Point mutations in a minibinder designed against a pyruvate dehydrogenase subunit

The starting design was a 70-residue minibinder that rested two helices and their connecting loop against a bacterial dihydrolipoyllysine-residue acetyltransferase component of the pyruvate dehydrogenase complex, or a domain of it. All structures and all changes in binding described here were predicted by computation, and none was confirmed by measurement.

Target sequence: MMVTVKLPKLGELAEMAVLLEWRCAPGDVVVEGQALAEMETDKVTTDLPSPVAGKVVELLAGIDDEMTVGDPLLRIDTA

Starting binder sequence: SSPKEKAERMRNAIDIMKGMEDYETQIKIYEKYLDKLDQVEAEGEDYDEEEFEDLKNTIREQIEELEEQQ

Modelled complex:
């Protein structure tokens, strides 16, 4: 099953984030809660946790992209 | 993030993305990198001109290689 991981709300008032760096690559097997990317919100750096376990298939965003909650980040195959 | 940090992160991301098979998405992301580098230059921040030129050439070569595989 393909899951599109979208930017969650990373802080109480954080509606935007900047993608700083990927911590996974296509082909990687990840577990639920694993850090997939480093994000910056309101001058605070935080990790994007995976909502599911699976295999990373595709990265959908680039470095330094300014993103809002709900924007697609990557796809994970949970099968 | 400084211009140098952005360039480093872009180089790392290019290495990570080499395994992707969705070439259209890769090309769109790389074209966006070129636009972002142009924006840094236009905004008047201090940046290493040789480093940015080398990175842009690397990105253009990656785009060309992806287009040949389609």
């Amino acid at each position: 099953m393909m899951v599109t991981v979208k930017l969650p709300k990373l802080g109480e008032l954080a509606e935007m984030a900047v993608l700083l760096e990927w911590r996974c690559a296509p082909g990687d097997v990840v577990v639920e809660g694993q850090a997939l990317a480093e994000m910056e919100t309101d001058k605070v750096t935080t990790d994007l946790p995976s909502p599911v376990a699976g295999k990373v298939v595709e990265l959908l965003a680039g470095i330094d992209d300014e993103m809002t909650v709900g924007d697609p980040l990557l796809r994970i195959d949970t099968a | 993030s400084s211009p140098k940090e952005k360039a480093e992160r872009m180089r790392n991301a290019i290495d990570i993305m080499k395994g992707m098979e969705d070439y259209e998405t890769q090309i769109k992301i790389y074209e966006k990198y070129l636009d972002k580098l142009d924006q840094v230059e236009a905004e008047g921040e201090d940046y290493d001109e040789e480093e940015f030129e080398d990175l842009k050439n690397t990105i253009r070569e990656q785009i060309e290689e992806l287009e040949e595989q389609q």

In helix 1 of the binder, R9, M10 and A13 gathered around target I63, with R9 also reaching target L20. Binder K6 formed a salt bridge with target D64, N12 hydrogen-bonded to target E21, and I16 and M17 lay against target A25 and L59, respectively. In the binder's loop, M20 touched target P26 and L59, while D22 sat near the like charge of target E58. From helix 2, T25 hydrogen-bonded to target E58, T25 and I29 covered target L60, Y33 lay over target G62 and I63, and K32 and K36 paired with target D65. Every mutation below was made in the binder, on the best design so far, and was judged against that design.

M10I, in helix 1, gave a large predicted loss. The methionine had rested against target I63, whereas the mutant could not be placed on the target with confidence. Isoleucine is also hydrophobic, but it is shorter and branches next to the backbone, so it may have lacked the reach or flexibility needed here. M10 was retained.

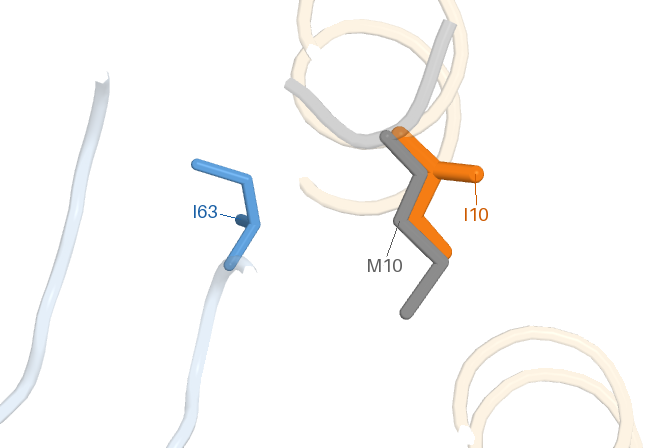
M10I beside target I63, with the old side chain in gray, the new one in orange and target residues in blue, as in all the close-ups. Each close-up shows one of several predicted models, with close polar atoms joined by dashes; the text goes by what most predictions agree on, which may be fewer bonds.

K6R, a turn earlier in the same helix, left the ranking essentially unchanged. Arginine preserved the salt bridge to target D64 but not the lysine's close packing against that residue, and the hydrogen bond from binder T25 to target E58 disappeared. Either positive side chain seemed able to serve this acidic partner, and the lysine stayed.

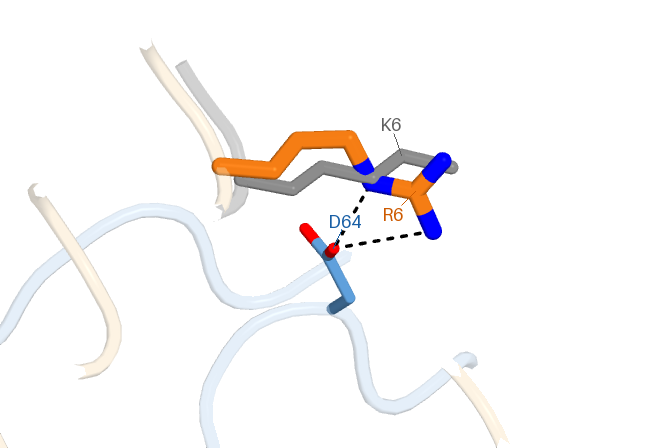
K6R shown with target D64.

M10L ranked far lower. The methionine's contact with target I63 was again replaced by a complex with no reliable arrangement. Because leucine branches farther from the backbone than isoleucine and favors helices, poor helix formation was an unlikely common cause. The long, unbranched shape of methionine probably mattered more than hydrophobicity alone, and the starting design remained in place.

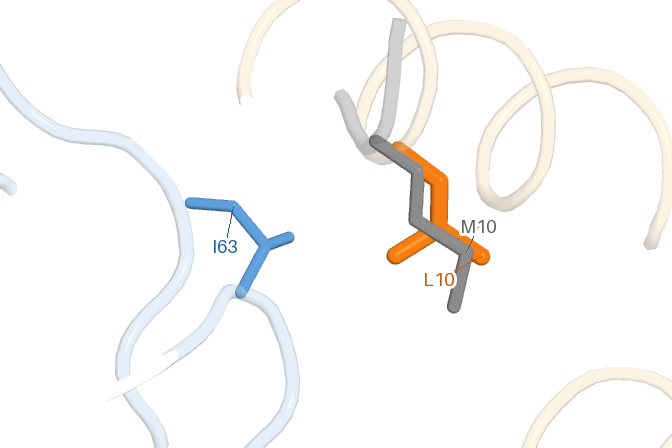
M10L shown with target I63.

With M20N, in the connecting loop, predicted binding was stronger. Methionine had lain against target P26 and L59. Asparagine gave up P26, sat against target E58 and L59, and hydrogen-bonded to the L59 backbone. The backbones of binder E21 and D22 also gained hydrogen bonds to target E58, and the close approach of like charges between D22 and E58 was relieved, although binder T25 lost its bond to E58. A short amide that can pair with the edge of a strand appeared to seat the whole loop better. This mutant became the best design so far.

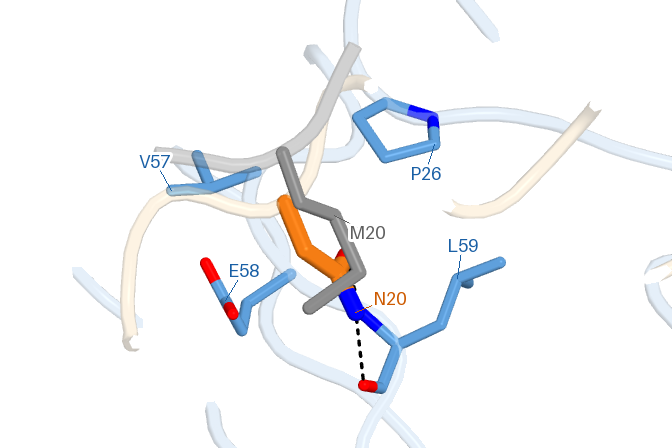
M20N shown with target P26, V57, E58 and L59.

I29Y, in helix 2, was inferior by the score. Isoleucine had covered target L60 and A61. Tyrosine left L60 and extended across target A61, G62 and D65, making hydrogen bonds to the G62 backbone and to D65. Among other rearrangements, binder Y33 lost its contact with target G62 and its hydrogen bond to the I63 backbone, binder K6 lost its salt bridge, and binder D22 again approached the charge of target E58. The ring probably intruded on space that Y33 already used well, so its new bonds came at a net cost. I29 was kept.

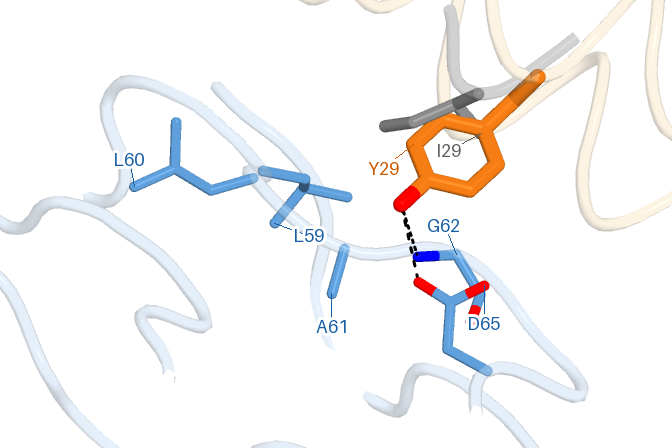
I29Y shown with target L59, L60, A61, G62 and D65.

K6L produced neither a predicted gain nor a loss of any note. Leucine touched target D64 but could not form the lysine's salt bridge, and the pairing of binder K36 with target D65 also lapsed. Together with K6R, this suggested that the charge at position 6 contributed little, perhaps because water competes well for exposed ion pairs. The mutation was not adopted.

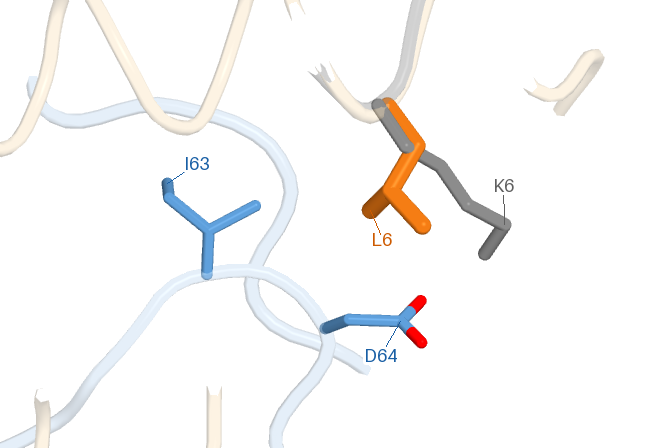
K6L shown with target I63 and D64.

N12R, in helix 1, ranked higher. In the best design so far, the asparagine only grazed target E21. Arginine formed a salt bridge with that glutamate, and binder R9 came back into contact with target I63. The longer, positively charged side chain plausibly engaged an acid that asparagine had left almost unused. N12R was carried forward alongside M20N.

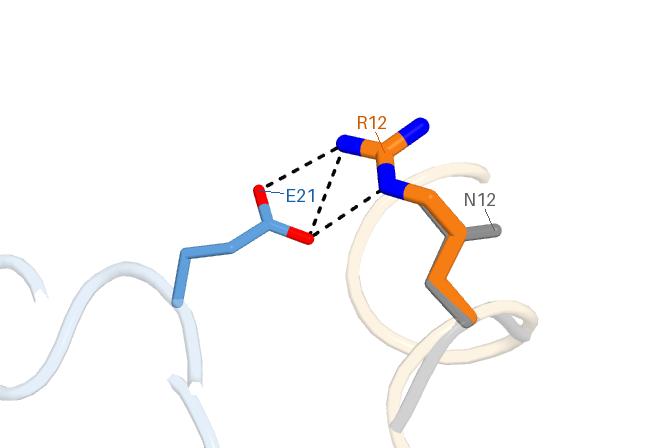
N12R shown with target E21.

E21Q, in the binder's loop, was about level by the score. Both glutamate and glutamine hydrogen-bonded to target E58 through the binder backbone, which the substitution left intact. Removing a negative charge near an acidic target residue might have been expected to help, but this side chain apparently played little part. Binder E21 was left as it was.

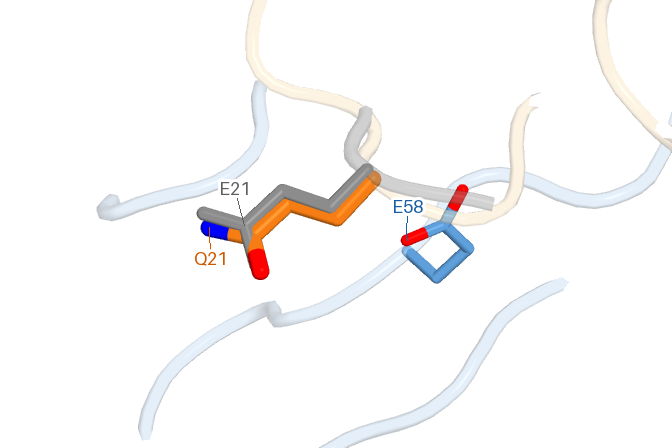
Binder mutation E21Q shown with target E58.

For N20Y, predicted binding was much weaker. The asparagine had fitted against target E58 and L59 and bonded to the L59 backbone, whereas the tyrosine mutant yielded no trustworthy model of the complex. Flexible methionine had been accommodated at this position and compact asparagine preferred, so a large, rigid ring probably kept the loop from settling against the strand. N20 was retained.

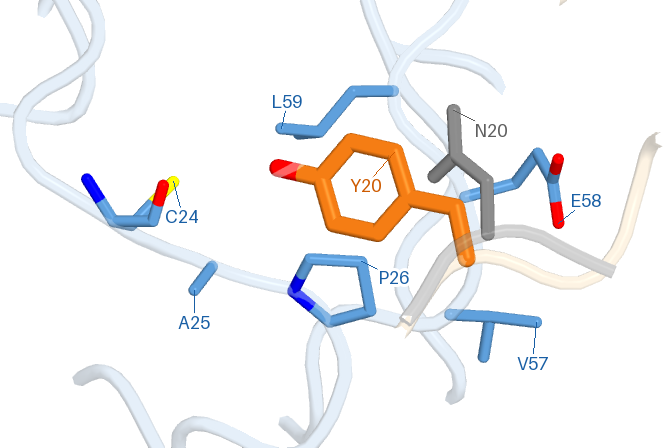
N20Y, laid onto the pose of the earlier design, shown with target C24, A25, P26, V57, E58 and L59.

T25V, in helix 2, made no appreciable difference to the ranking. Valine has nearly the shape of threonine and lay against target L60 in the same way. The threonine's hydrogen bond to target E58 had already gone with M20N, so its hydroxyl presumably had little left to contribute. The threonine stayed.

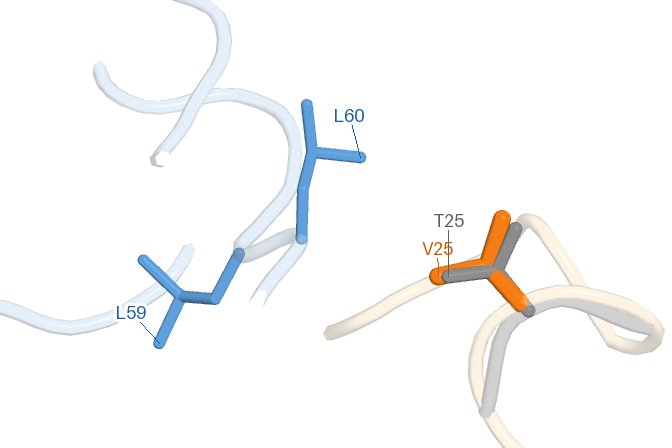
T25V shown with target L59 and L60.

T25L likewise ranked about the same. Leucine maintained the contact with target L60, but binder I29 lost its own contact there, binder D22 drew away from target E58, and binder R9 shifted from target I63 to L20. The larger side chain seemed to redistribute packing without adding to it, and it was not carried forward.

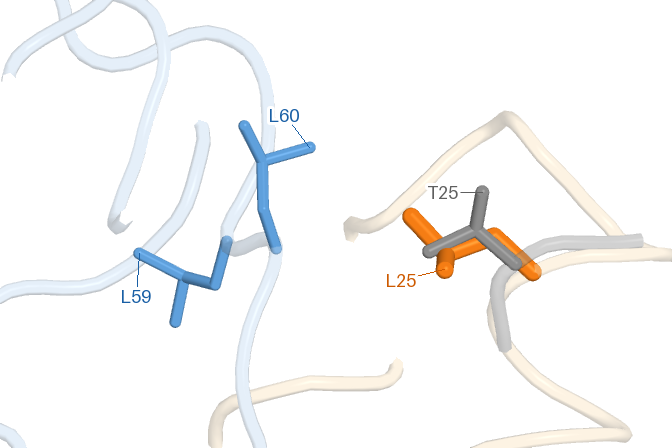
T25L shown with target L59 and L60.

M17I, in helix 1, was far inferior by the score. Both methionine and isoleucine touched target L59. Elsewhere, binder K6 lost its salt bridge, binder D22 exchanged packing for an unfavorable charge approach to target E58, and binder K36 gained a hydrogen bond to the backbone of target D64. These shifts did not readily explain so large a loss. Branching near the backbone may have altered how the helix sat on the target, and M17 was kept.

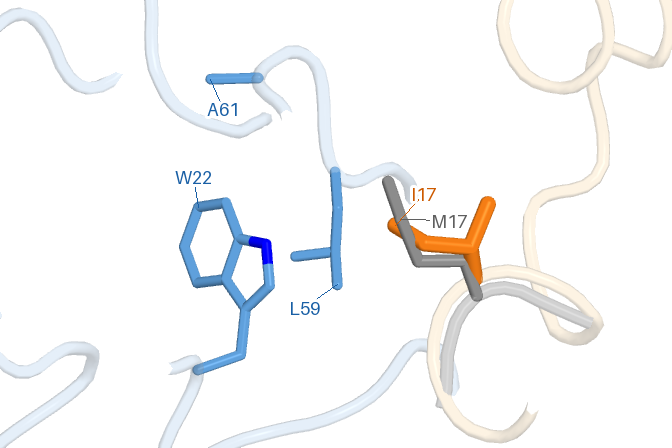
M17I shown with target W22, L59 and A61.

A13S, in the middle of the same helical face, gave a predicted gain. Serine lay against target I63 just as alanine had, and no new hydrogen bond to the target appeared, so the contacts offered no explanation. The result showed only that a small polar side chain could suit this position. A13S joined N12R and M20N in the best design so far.

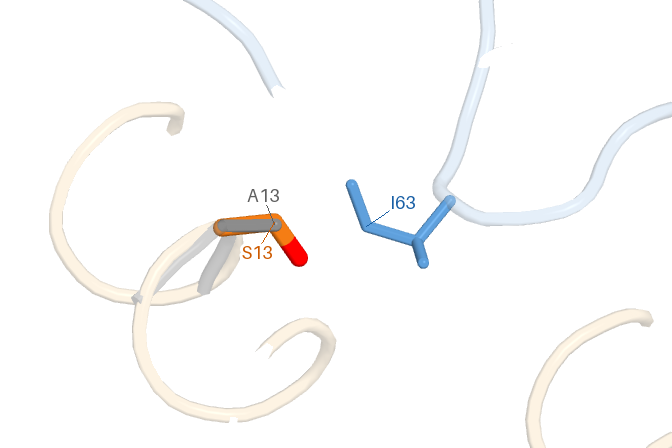
A13S shown with target I63.

K36H, in helix 2, left predicted binding about unchanged. Histidine kept the lysine's contact with target D64 and replaced the salt bridge to target D65 with a hydrogen bond. A polar partner for this aspartate appeared sufficient, even without a full positive charge. The lysine was retained.

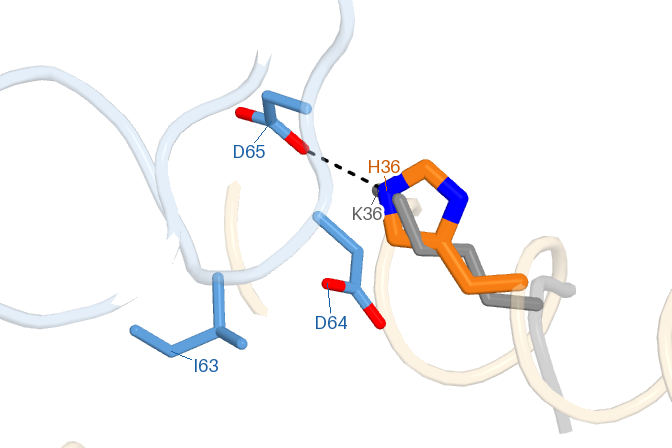
K36H shown with target I63, D64 and D65.

I16V, in helix 1, was also neutral in the ranking. Isoleucine had touched both W22 and A25 of the target, while valine, shorter by one carbon, reached only A25. The contact with the tryptophan therefore seemed to count for little. With no advantage to the change, I16 stayed.

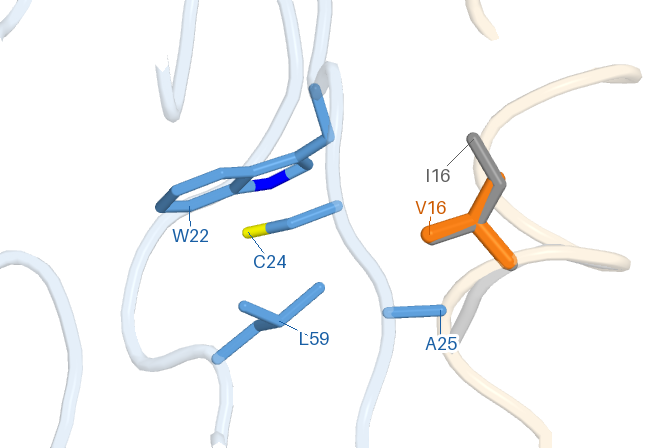
I16V shown with target W22, C24, A25 and L59.

M10R ranked lower. Arginine preserved the methionine's contact with target I63 and added packing and a salt bridge with target D64. However, binder K6 lost its salt bridge to that aspartate, binder R9 moved from target I63 toward E21, and binder I29 slid from target L60 toward G62. The new ion pair thus appeared to replace an existing one while disturbing the packing around it. That arginine still gave a placed complex, unlike isoleucine or leucine, was consistent with a need for a long, flexible side chain here. M10 was kept.

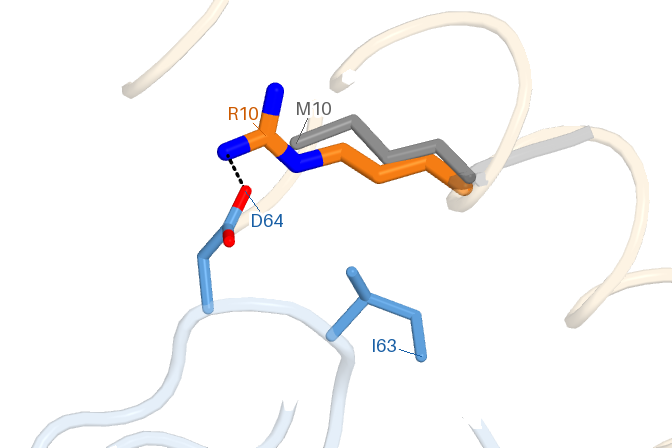
M10R shown with target I63 and D64.

The best design overall was N12R/A13S/M20N. It ranked far higher than the starting design, and its interface was predicted with confidence. In this model, binder R9 also hydrogen-bonded to the backbone of target L20 and shared target D64 with binder K6.

Final binder sequence: SSPKEKAERMRRSIDIMKGNEDYETQIKIYEKYLDKLDQVEAEGEDYDEEEFEDLKNTIREQIEELEEQQ

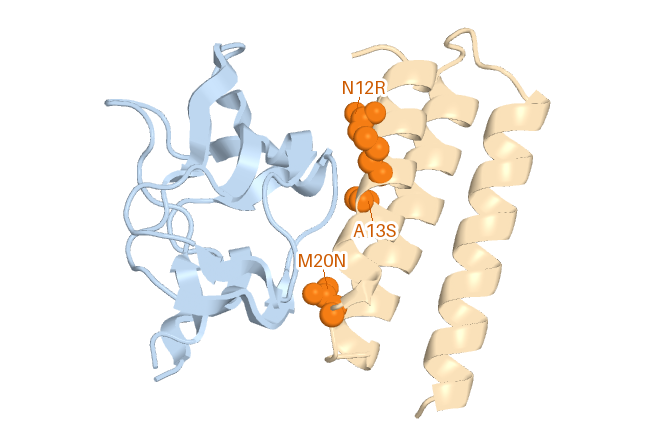
The whole final complex, with the target in pale blue, the binder in pale orange and the side chains that differ from the starting design as orange spheres.

On this target, the predictions favored a binder that covered the stretch from L59 to I63 with closely fitting side chains and met the surrounding acids with polar groups. Binder positions 10 and 17 were especially sensitive and favored methionine against target I63 and L59, respectively. Position 20 favored a compact asparagine that bonded to the target L59 backbone, with the adjoining loop backbone engaging target E58. Arginine was preferred at position 12, opposite target E21, and serine at position 13, beside target I63. Isoleucine at position 29 covered target L60 and A61 while leaving room for binder Y33, whose own role, like those of R9 and K32, was not tested by mutation.

Binder positions 6, 16, 21, 25 and 36 tolerated the substitutions tried without benefiting from them. The predictions argued against branched aliphatic residues or arginine at position 10, isoleucine at position 17, and a bulky ring such as tyrosine at position 20 or 29. New hydrogen bonds and salt bridges were favored where they engaged an underused target group, and disfavored where they displaced good contacts made by neighboring binder residues.